The target is D,D-heptose 1,7-bisphosphate phosphatase from Veillonellaceae.

Target sequence: MRKAAFFDRDGVLNIDSGYVGTTEQFCWLPGAKETLQRLTLLGYTNIVVTNQSGVARGYYTEEAVRQLHRWMCSEVARAGGNIAAVYYCPYLEGALIPAYNKKSDWRKPEPGMVLQACKDYDIDKTRSFLIGDSVRDIQCGQRAGVESYLFMGDNLYEFVNRILAERKKRGII

Starting minibinder sequence: VERLSEEEGKRIVLERAERKLRRILRASGVDDFELLDSDVVPDESNNDPLGRQRFFVFFFVRLPGGFVFFLFPLFAQQ

Modelled complex:
């Protein structure tokens, strides 16, 4: 079984400027790429789990999100890290675009994206963790049985290093 | 290691990544998926000490709950 690091996208990897759907809108938070590179070297499978209701709201398209995520993963790869996969939910109940107007177990705080990734990659949840910037993210991780940490805008690299040190003291490697 | 043309390298890693994807989805019990797009790009920044050629294989997949973008970094030479 593999150990995973789960990340929210907006407010964790990139500045949350509201409905970030294109590469032109995407700005890396300080320490984000370095964190992913470090966790890759430590043997973590890095996985992104993100709500993207901007698709359902018509603010950007699935194609734009696909191109953004392709670019994001390529940027991390050029920095020496790896994002194994990006799971995203485009759905929103009550959306005006009928194709995206539905309830999904993948929309955080529901645990569907994390649970799917755990099956896909044979994840050991006890050696894994989730980082998010909202209560919704923490609830998602809790419902999935993954220890979760609230990032509050500090340097992500320093934050994750503190998590790793604390977990190591508990015998979690 | 044997150097391959870009076209040959892409074909090899794509075939390997497709098998990995099918294994992942089968092992997780997913029968209801749709492959929407794929791409293979060489890693131009690769500096492998063994001289192996690395490629990134992308799959964009629809699952019942949403979408997944899978990335497989693979060397053409095993």
């Amino acid at each position: 079984m593999r150990k995973a690091a789960f990340f929210d996208r907006d407010g964790v990897l990139n500045i949350d400027s509201g409905y970030v759907g294109t590469t032109e809108q995407f700005c890396w938070l300080p320490g984000a790429k370095e964190t992913l590179q470090r966790l890759t070297l430590l043997g973590y499978t890095n996985i992104v789990v993100t709500n993207q209701s901007g698709v359902a709201r018509g603010y950007y398209t699935e194609e734009a999100v696909r191109q953004l995520h392709r670019w994001m993963c390529s940027e991390v790869a050029r920095a020496g890290g790896n994002i194994a996969a990006v799971y995203y939910c485009p759905y929103l109940e009550g959306a005006l675009i009928p194709a995206y107007n539905k309830k999904s177990d993948w929309r955080k705080p529901e645990p569907g994206m994390v649970l799917q990734a755990c099956k896909d990659y044979d994840i050991d949840k006890t050696r894994s963790f989730l980082i998010g910037d909202s209560v919704r993210d923490i609830q998602c991780g809790q419902r999935a049985g993954v220890e979760s940490y609230l990032f509050m805008g500090d340097n992500l690299y320093e934050f994750v290093n503190r998590i790793l040190a604390e977990r190591k003291k508990r015998g979690i490697i | 290691v044997e150097r391959l043309s870009e076209e040959e390298g892409k074909r090899i890693v794509l075939e390997r990544a497709e098998r990995k994807l099918r294994r992942i989805l089968r092992a997780s019990g997913v029968d209801d998926f749709e492959l929407l797009d794929s791409d293979v790009v060489p890693d131009e920044s690769n500096n492998d000490p063994l001289g192996r050629q690395r490629f990134f294989v992308f799959f964009f997949v629809r699952l019942p709950g949403g979408f997944v973008f899978f990335l497989f970094p693979l060397f053409a030479q095993q």

Every structure and binding effect described here is computed rather than measured.

## Trial 1: F70->R and P73->L

In the binder's third strand, F70 rests against target A85 and Y121, while P73 grazes target N82. Together, F70->R and P73->L are likely to be highly detrimental to binding relative to the starting design, which remains the incumbent, or best design so far.

The variant cannot be placed reliably on the target. Forcing a charge into a hydrophobic contact is a plausible cause, but the proline change may also matter.

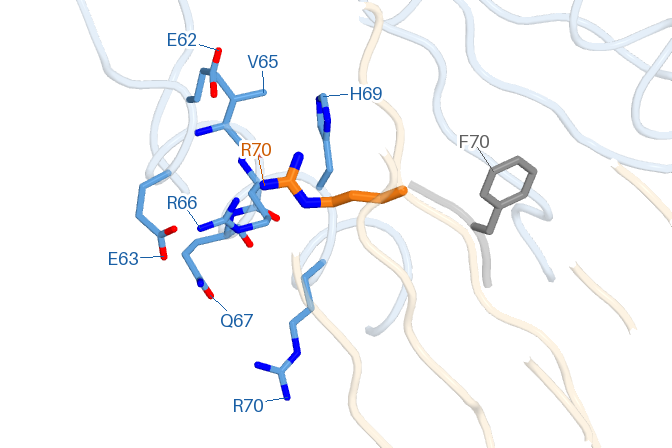
F70->R, with the variant laid onto the earlier pose near target R66, H69 and R70 (old side chain gray, new one orange, target residues blue). In every panel, a dashed line is a polar contact in that particular model; some don't hold up in repeat predictions, and the text doesn't count them.

## Trial 2: G65->L

The binder's loop residue G65 makes a backbone hydrogen bond to target S104. Given G65->L, the variant is expected to fall short of the incumbent in binding.

Leucine keeps that bond and reaches target W106, but binder D37 loses its salt bridge to target R66. The loop may accommodate a greasy side chain poorly, and glycine stays.

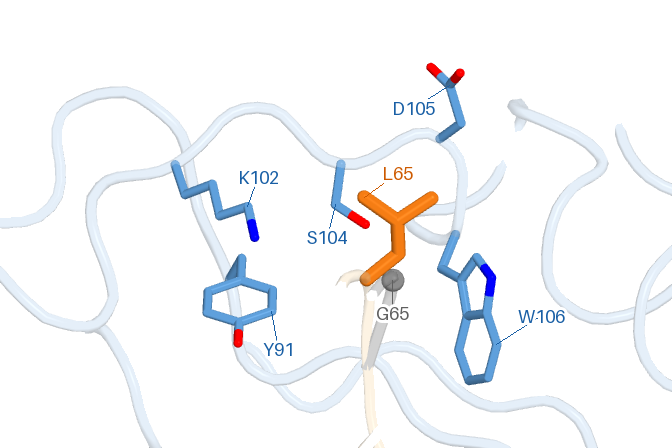
G65->L beside target K102, S104 and W106.

## Trial 3: V30->L and F69->Y

Binder V30, in a loop, brushes target Q116. F69, in strand 3, lies against target R66 and R70 and pairs its backbone with target V86. With V30->L and F69->Y, predicted affinity falls, so neither is kept.

Both new residues retain the old contacts, and binder D37 adds packing against target R66. These contacts do not explain the drop.

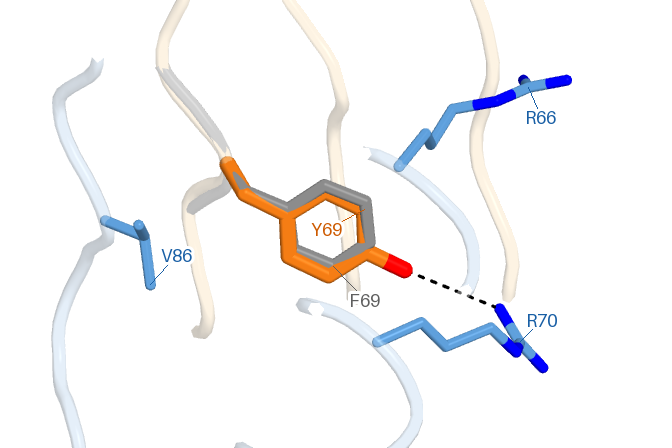
F69->Y among target R66, R70 and V86.

## Trial 4: F58->Q

F58, in the binder's second strand, leans on target R70. Judged against the incumbent, the F58->Q variant's modelled hold on the target is firmer, and it becomes the new incumbent.

Glutamine hydrogen-bonds to R70, whose charged tip is a natural partner for an amide oxygen, and that may account for the gain here. Binder F69 also shifts its packing from target R66 to V86.

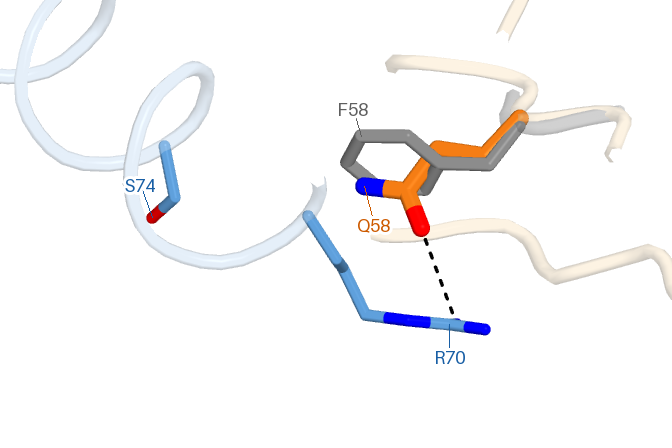
F58->Q next to target R70 and S74.

## Trial 5: V30->S and V68->A

Binder V30 only skims target Q116, whereas V68, in strand 3, sits against target Y87 and W106. Compared with the incumbent, V30->S with V68->A is predicted to reduce affinity, and both are dropped.

Serine remains peripheral, and alanine keeps Y87 but no longer reaches W106. Less cover for the tryptophan could be the cost, although neither mutation is isolated.

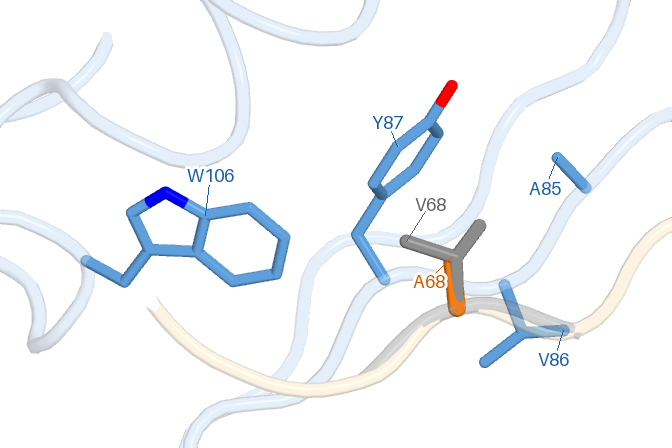
V68->A facing target Y87 and W106.

## Trial 6: G65->D and L71->F

Binder G65 and the strand 3 residue L71 make backbone hydrogen bonds to target S104 and A84, respectively. The prediction for G65->D with L71->F: greatly improved affinity. Both join the incumbent.

The backbone bonds persist, and now the side chains take part. Aspartate forms a salt bridge with target K102 and touches W106, while phenylalanine spreads across C73, S74 and A77 on a target helix. Charge pairing and extra buried surface could each contribute.

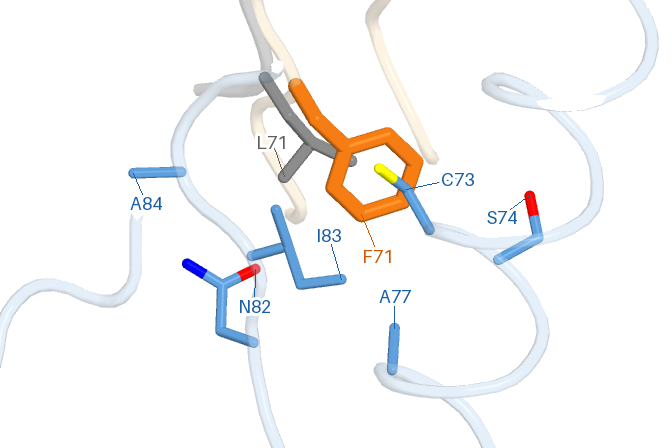
L71->F alongside target C73, S74, A77 and A84.

## Trial 7: F67->V and F70->V

In binder strand 3, F67 contacts target E62, Y88 and P90, and F70 contacts target A85 and Y121. F67->V with F70->V is likely to be detrimental to binding, and the incumbent stands.

V67 retains only Y88, and V70 hardly reaches the target. Valine suits strands but seems too short to replace these rings, even with binder R62 gaining bonds to target E62 and Y91.

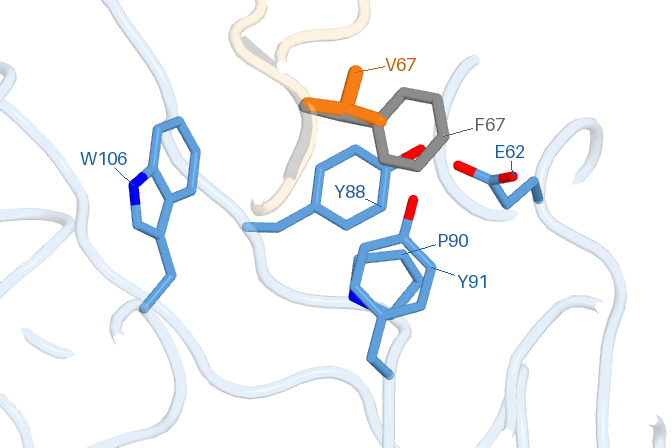
F67->V near target E62, Y88 and P90.

## Trial 8: L63->Y and V68->A

Binder L63, in strand 2, touches target W106 and Q116, while V68 touches target Y87 and W106. Given L63->Y and V68->A, the variant is expected to surpass the incumbent in binding, and both are carried forward.

Tyrosine keeps leucine's partners and hydrogen-bonds to target D120, as binder S28 trades that residue for a backbone bond to target Q116. A68 again contacts only Y87. Since V68->A was part of a losing pair in trial 5, tyrosine is the likelier source of the gain, though it is not tested alone.

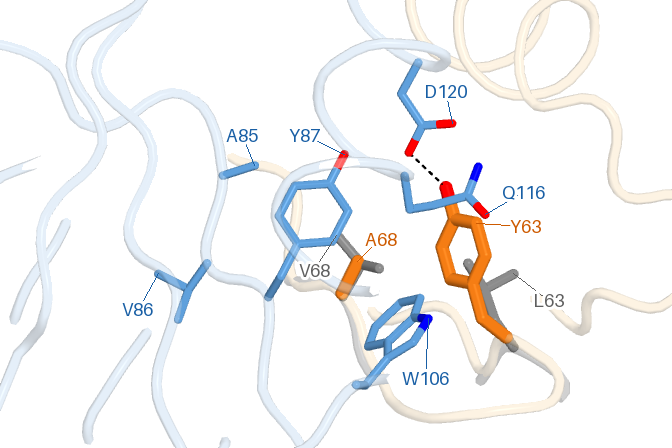
L63->Y and V68->A with target Y87, W106, Q116 and D120.

## Trial 9: A27->R and F67->Y

A27, in the binder's first helix, lies just within reach of target K119 and D120, and F67 nestles against target E62, Y88 and P90. With A27->R and F67->Y, computed affinity stays about where it was. Neither is adopted.

Arginine meets D120 without forming a salt bridge, and tyrosine adds a hydrogen bond to E62. Such polar contacts may only repay the cost of displacing water.

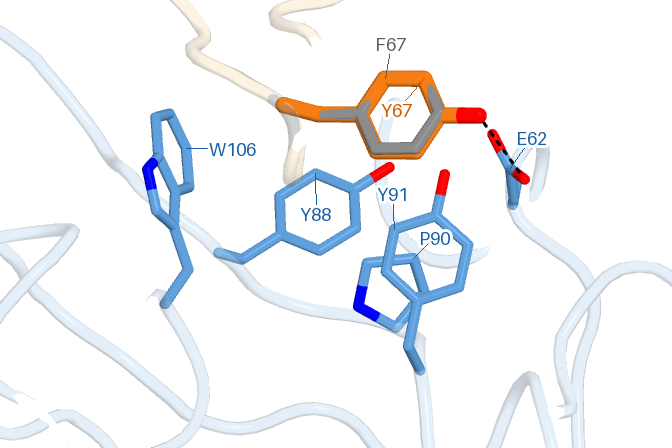
F67->Y beside target E62, Y88 and P90.

## Trial 10: F69->Y

Binder F69 now sits among target H69, R70, C73 and V86. Against the incumbent, the F69->Y variant's predicted hold is neither appreciably firmer nor looser, so phenylalanine stays.

The ring keeps its contacts, and the hydroxyl finds no new bond. This points toward V30->L as the liability in trial 3, although the surrounding design has since changed.

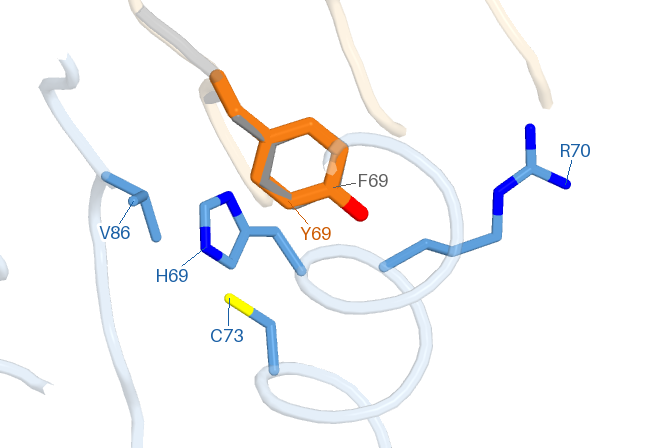
F69->Y amid target H69, R70, C73 and V86.

## Trial 11: F67->Y

Binder F67 pairs its backbone with target Y88, and its ring meets target E62, Y88 and P90. On its own, F67->Y is predicted to roughly preserve affinity, leaving the incumbent unchanged.

The hydrogen bond to E62 reappears and the packing holds. The ring, common to both residues, appears to do the useful work.

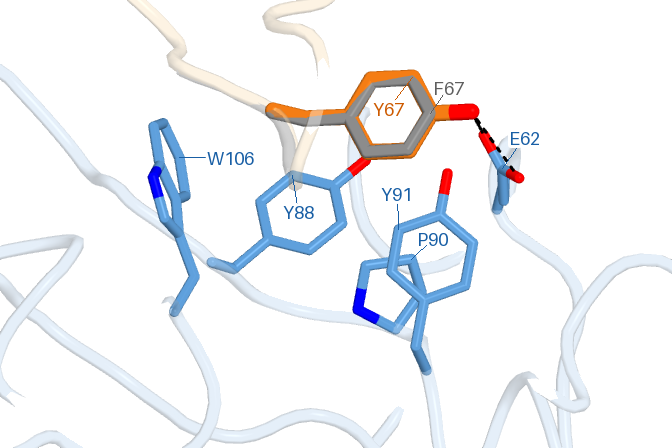
F67->Y with target E62, Y88, P90 and Y91.

## Trial 12: F67->Y and F71->L

Binder F67 lies against target E62, Y88 and P90, and F71 covers target C73, S74 and A77. The prediction for F67->Y with F71->L: weaker affinity. The incumbent keeps both phenylalanines.

Tyrosine behaves as before. Leucine keeps the backbone bond to target A84 but reaches only C73 on the helix, and binder P73 loses target N82. Because F67->Y alone is neutral, the loss points to F71->L and suggests that broad coverage of this helix matters.

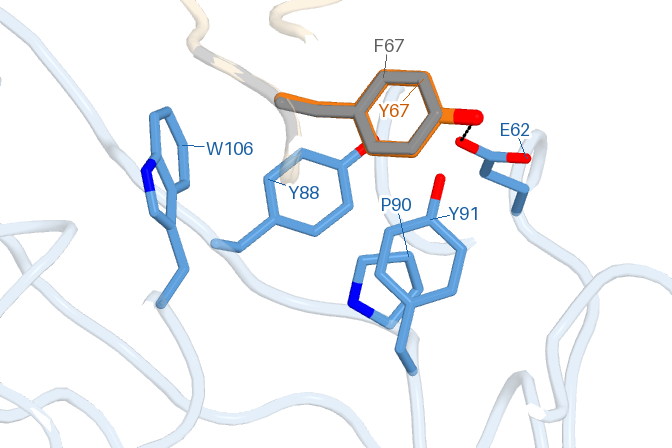
F67->Y near target E62, Y88, P90 and W106.

## Trial 13: Q58->F and F60->P

Along binder strand 2, Q58 now rests on target R70 without its earlier hydrogen bond, and F60 rests on target R66. Q58->F with F60->P is likely to be about neutral for binding, and the pair is not kept.

F58 still meets R70, while proline scarcely reaches R66. Binder F67 shifts toward R66, and binder R62 gains a salt bridge to target E62 but nears the like-charged R66. Gains and losses may cancel, or glutamine's advantage may have faded with its hydrogen bond.

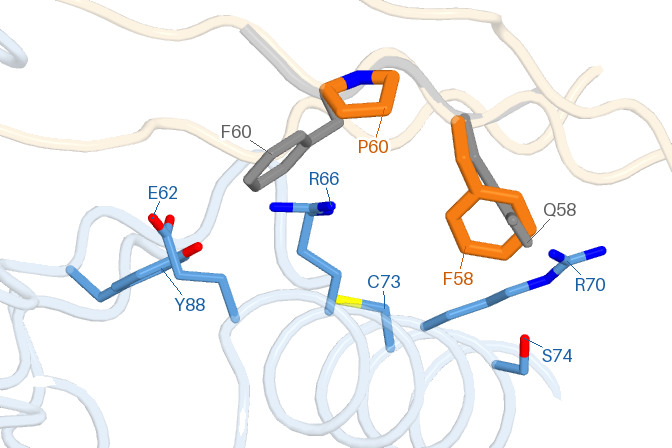
Q58->F and F60->P opposite target E62, R66 and R70.

## Trial 14: F60->L and F67->Y

Binder F60 contacts target R66, and F67 contacts target E62, Y88 and P90. Given F60->L and F67->Y, the variant is expected to roughly equal the incumbent in binding, and does not replace it.

Leucine touches both R66 and Y88, and tyrosine again bonds to E62. Position 60 apparently has no need for an aromatic ring.

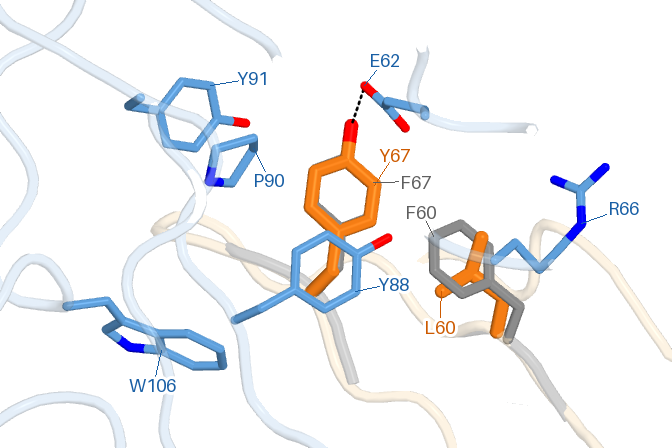
F60->L and F67->Y around target E62, R66, Y88 and P90.

## Trial 15: P64->S

The binder's loop residue P64 hydrogen-bonds through its backbone to target K102. With P64->S, modelled affinity is essentially unchanged, and proline stays.

Serine makes the same bond, which needs no particular side chain and may explain the tolerance. Small shifts elsewhere, including binder D65 approaching the like-charged target D105, have no evident net effect.

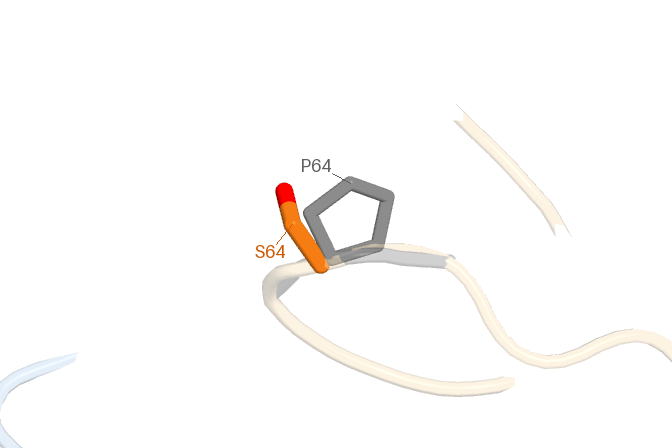
P64->S, with no target residue close enough to be drawn.

## Trial 16: A27->V

Binder A27 sits at the fringe of target K119 and D120. Judged against the incumbent, the A27->V variant's predicted hold is looser, so alanine is retained.

Valine merely grazes K119, while binder S28 gives up its backbone bond to target Q116 and returns to K119 and D120. That bond is also lost in trial 15 without penalty, so a better explanation may be that valine's branched side chain suits a helix poorly.

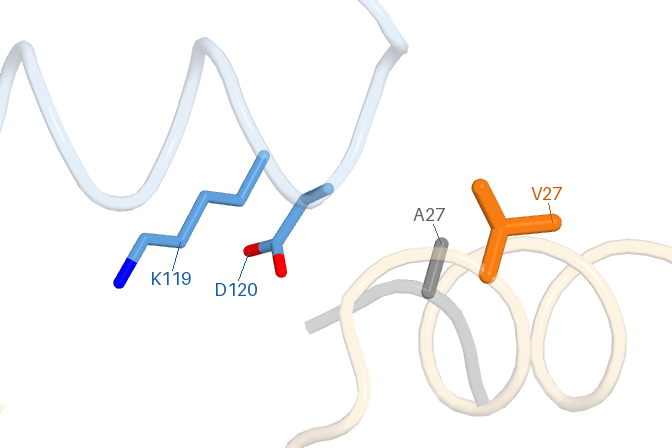
A27->V next to target K119 and D120.

## Trial 17: F60->K and F69->A

Binder F60 leans on target R66, and F69 fits among target H69, R70, C73 and V86. F60->K with F69->A is predicted to reduce affinity sharply, and the incumbent stands.

Neither new residue holds a stable contact, and binder S28, D37 and R54 lose polar links to the target too. Since position 60 tolerates other replacements, removing the F69 ring is the leading suspect, though lysine could also be repelled by target R66.

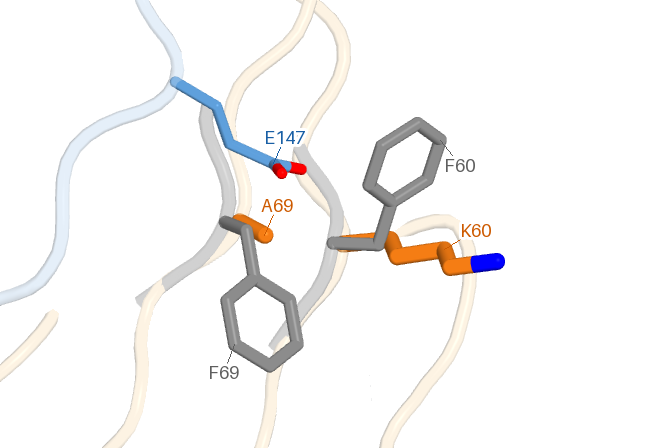
F69->A and F60->K, with the old binder laid onto the new pose and target E147 drawn.

## Trial 18: D65->L and A68->K

Binder D65 forms a salt bridge with target K102 and also contacts S104 and W106, while A68 touches target Y87. The prediction for D65->L with A68->K: much weaker affinity. Both are discarded.

Leucine keeps S104 and W106 but forfeits the salt bridge. Lysine bonds to target Y87, Y121 and D120, yet binder F70 loses its packing against target A85, Y87 and Y121. The new polar bonds probably cannot repay a lost charge pair and a displaced ring, though the two effects are not separated.

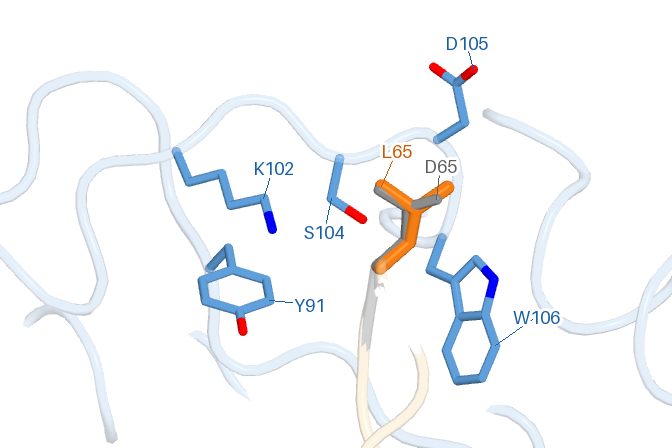
D65->L beside target K102, S104 and W106.

## The final design

The best design is the incumbent from trial 8, carrying F58->Q, L63->Y, G65->D, V68->A and L71->F. It is predicted to bind far better than the starting design.

Final sequence: VERLSEEEGKRIVLERAERKLRRILRASGVDDFELLDSDVVPDESNNDPLGRQRFFVQFFVRYPDGFAFFFFPLFAQQ

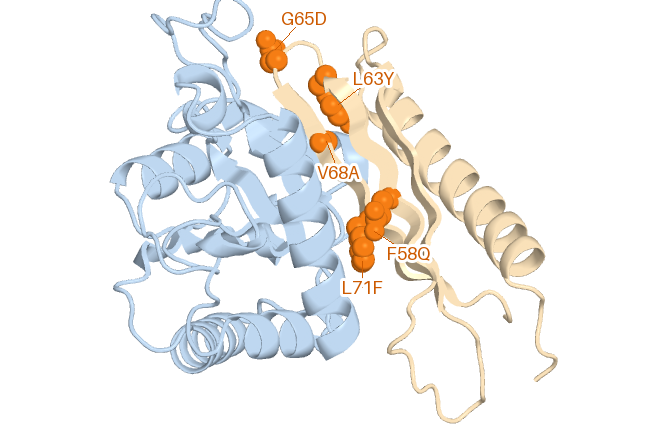
The final complex, with the target pale blue, the binder pale orange and the side chains that differ from the start as orange spheres.

## What this target wants

The predictions favor a binder strand that pairs its backbone with target Y88, V86 and A84 through positions 67, 69 and 71, with an aromatic ring at each. Phenylalanine and tyrosine serve about equally at 67 and 69, while phenylalanine outdoes leucine against the target helix at 71. They also favor keeping binder F70 against target A85, Y87 and Y121, with a small neighbor at 68.

Around that core, the favored design places tyrosine at 63 to reach target W106 and D120, and aspartate at 65 to pair with target K102. Glutamine at 58 suits target R70, though its benefit seems to depend on context. Positions 60 and 64 are more forgiving.

The predictions argue against shrinking the core rings, leucine at 65 and valine at 27. Positive charges at 60, 68 or 70 and replacements for V30 also deserve caution, although each appears only alongside another mutation. An extra hydrogen bond does not by itself raise predicted affinity, and it looks a poor trade for aromatic packing.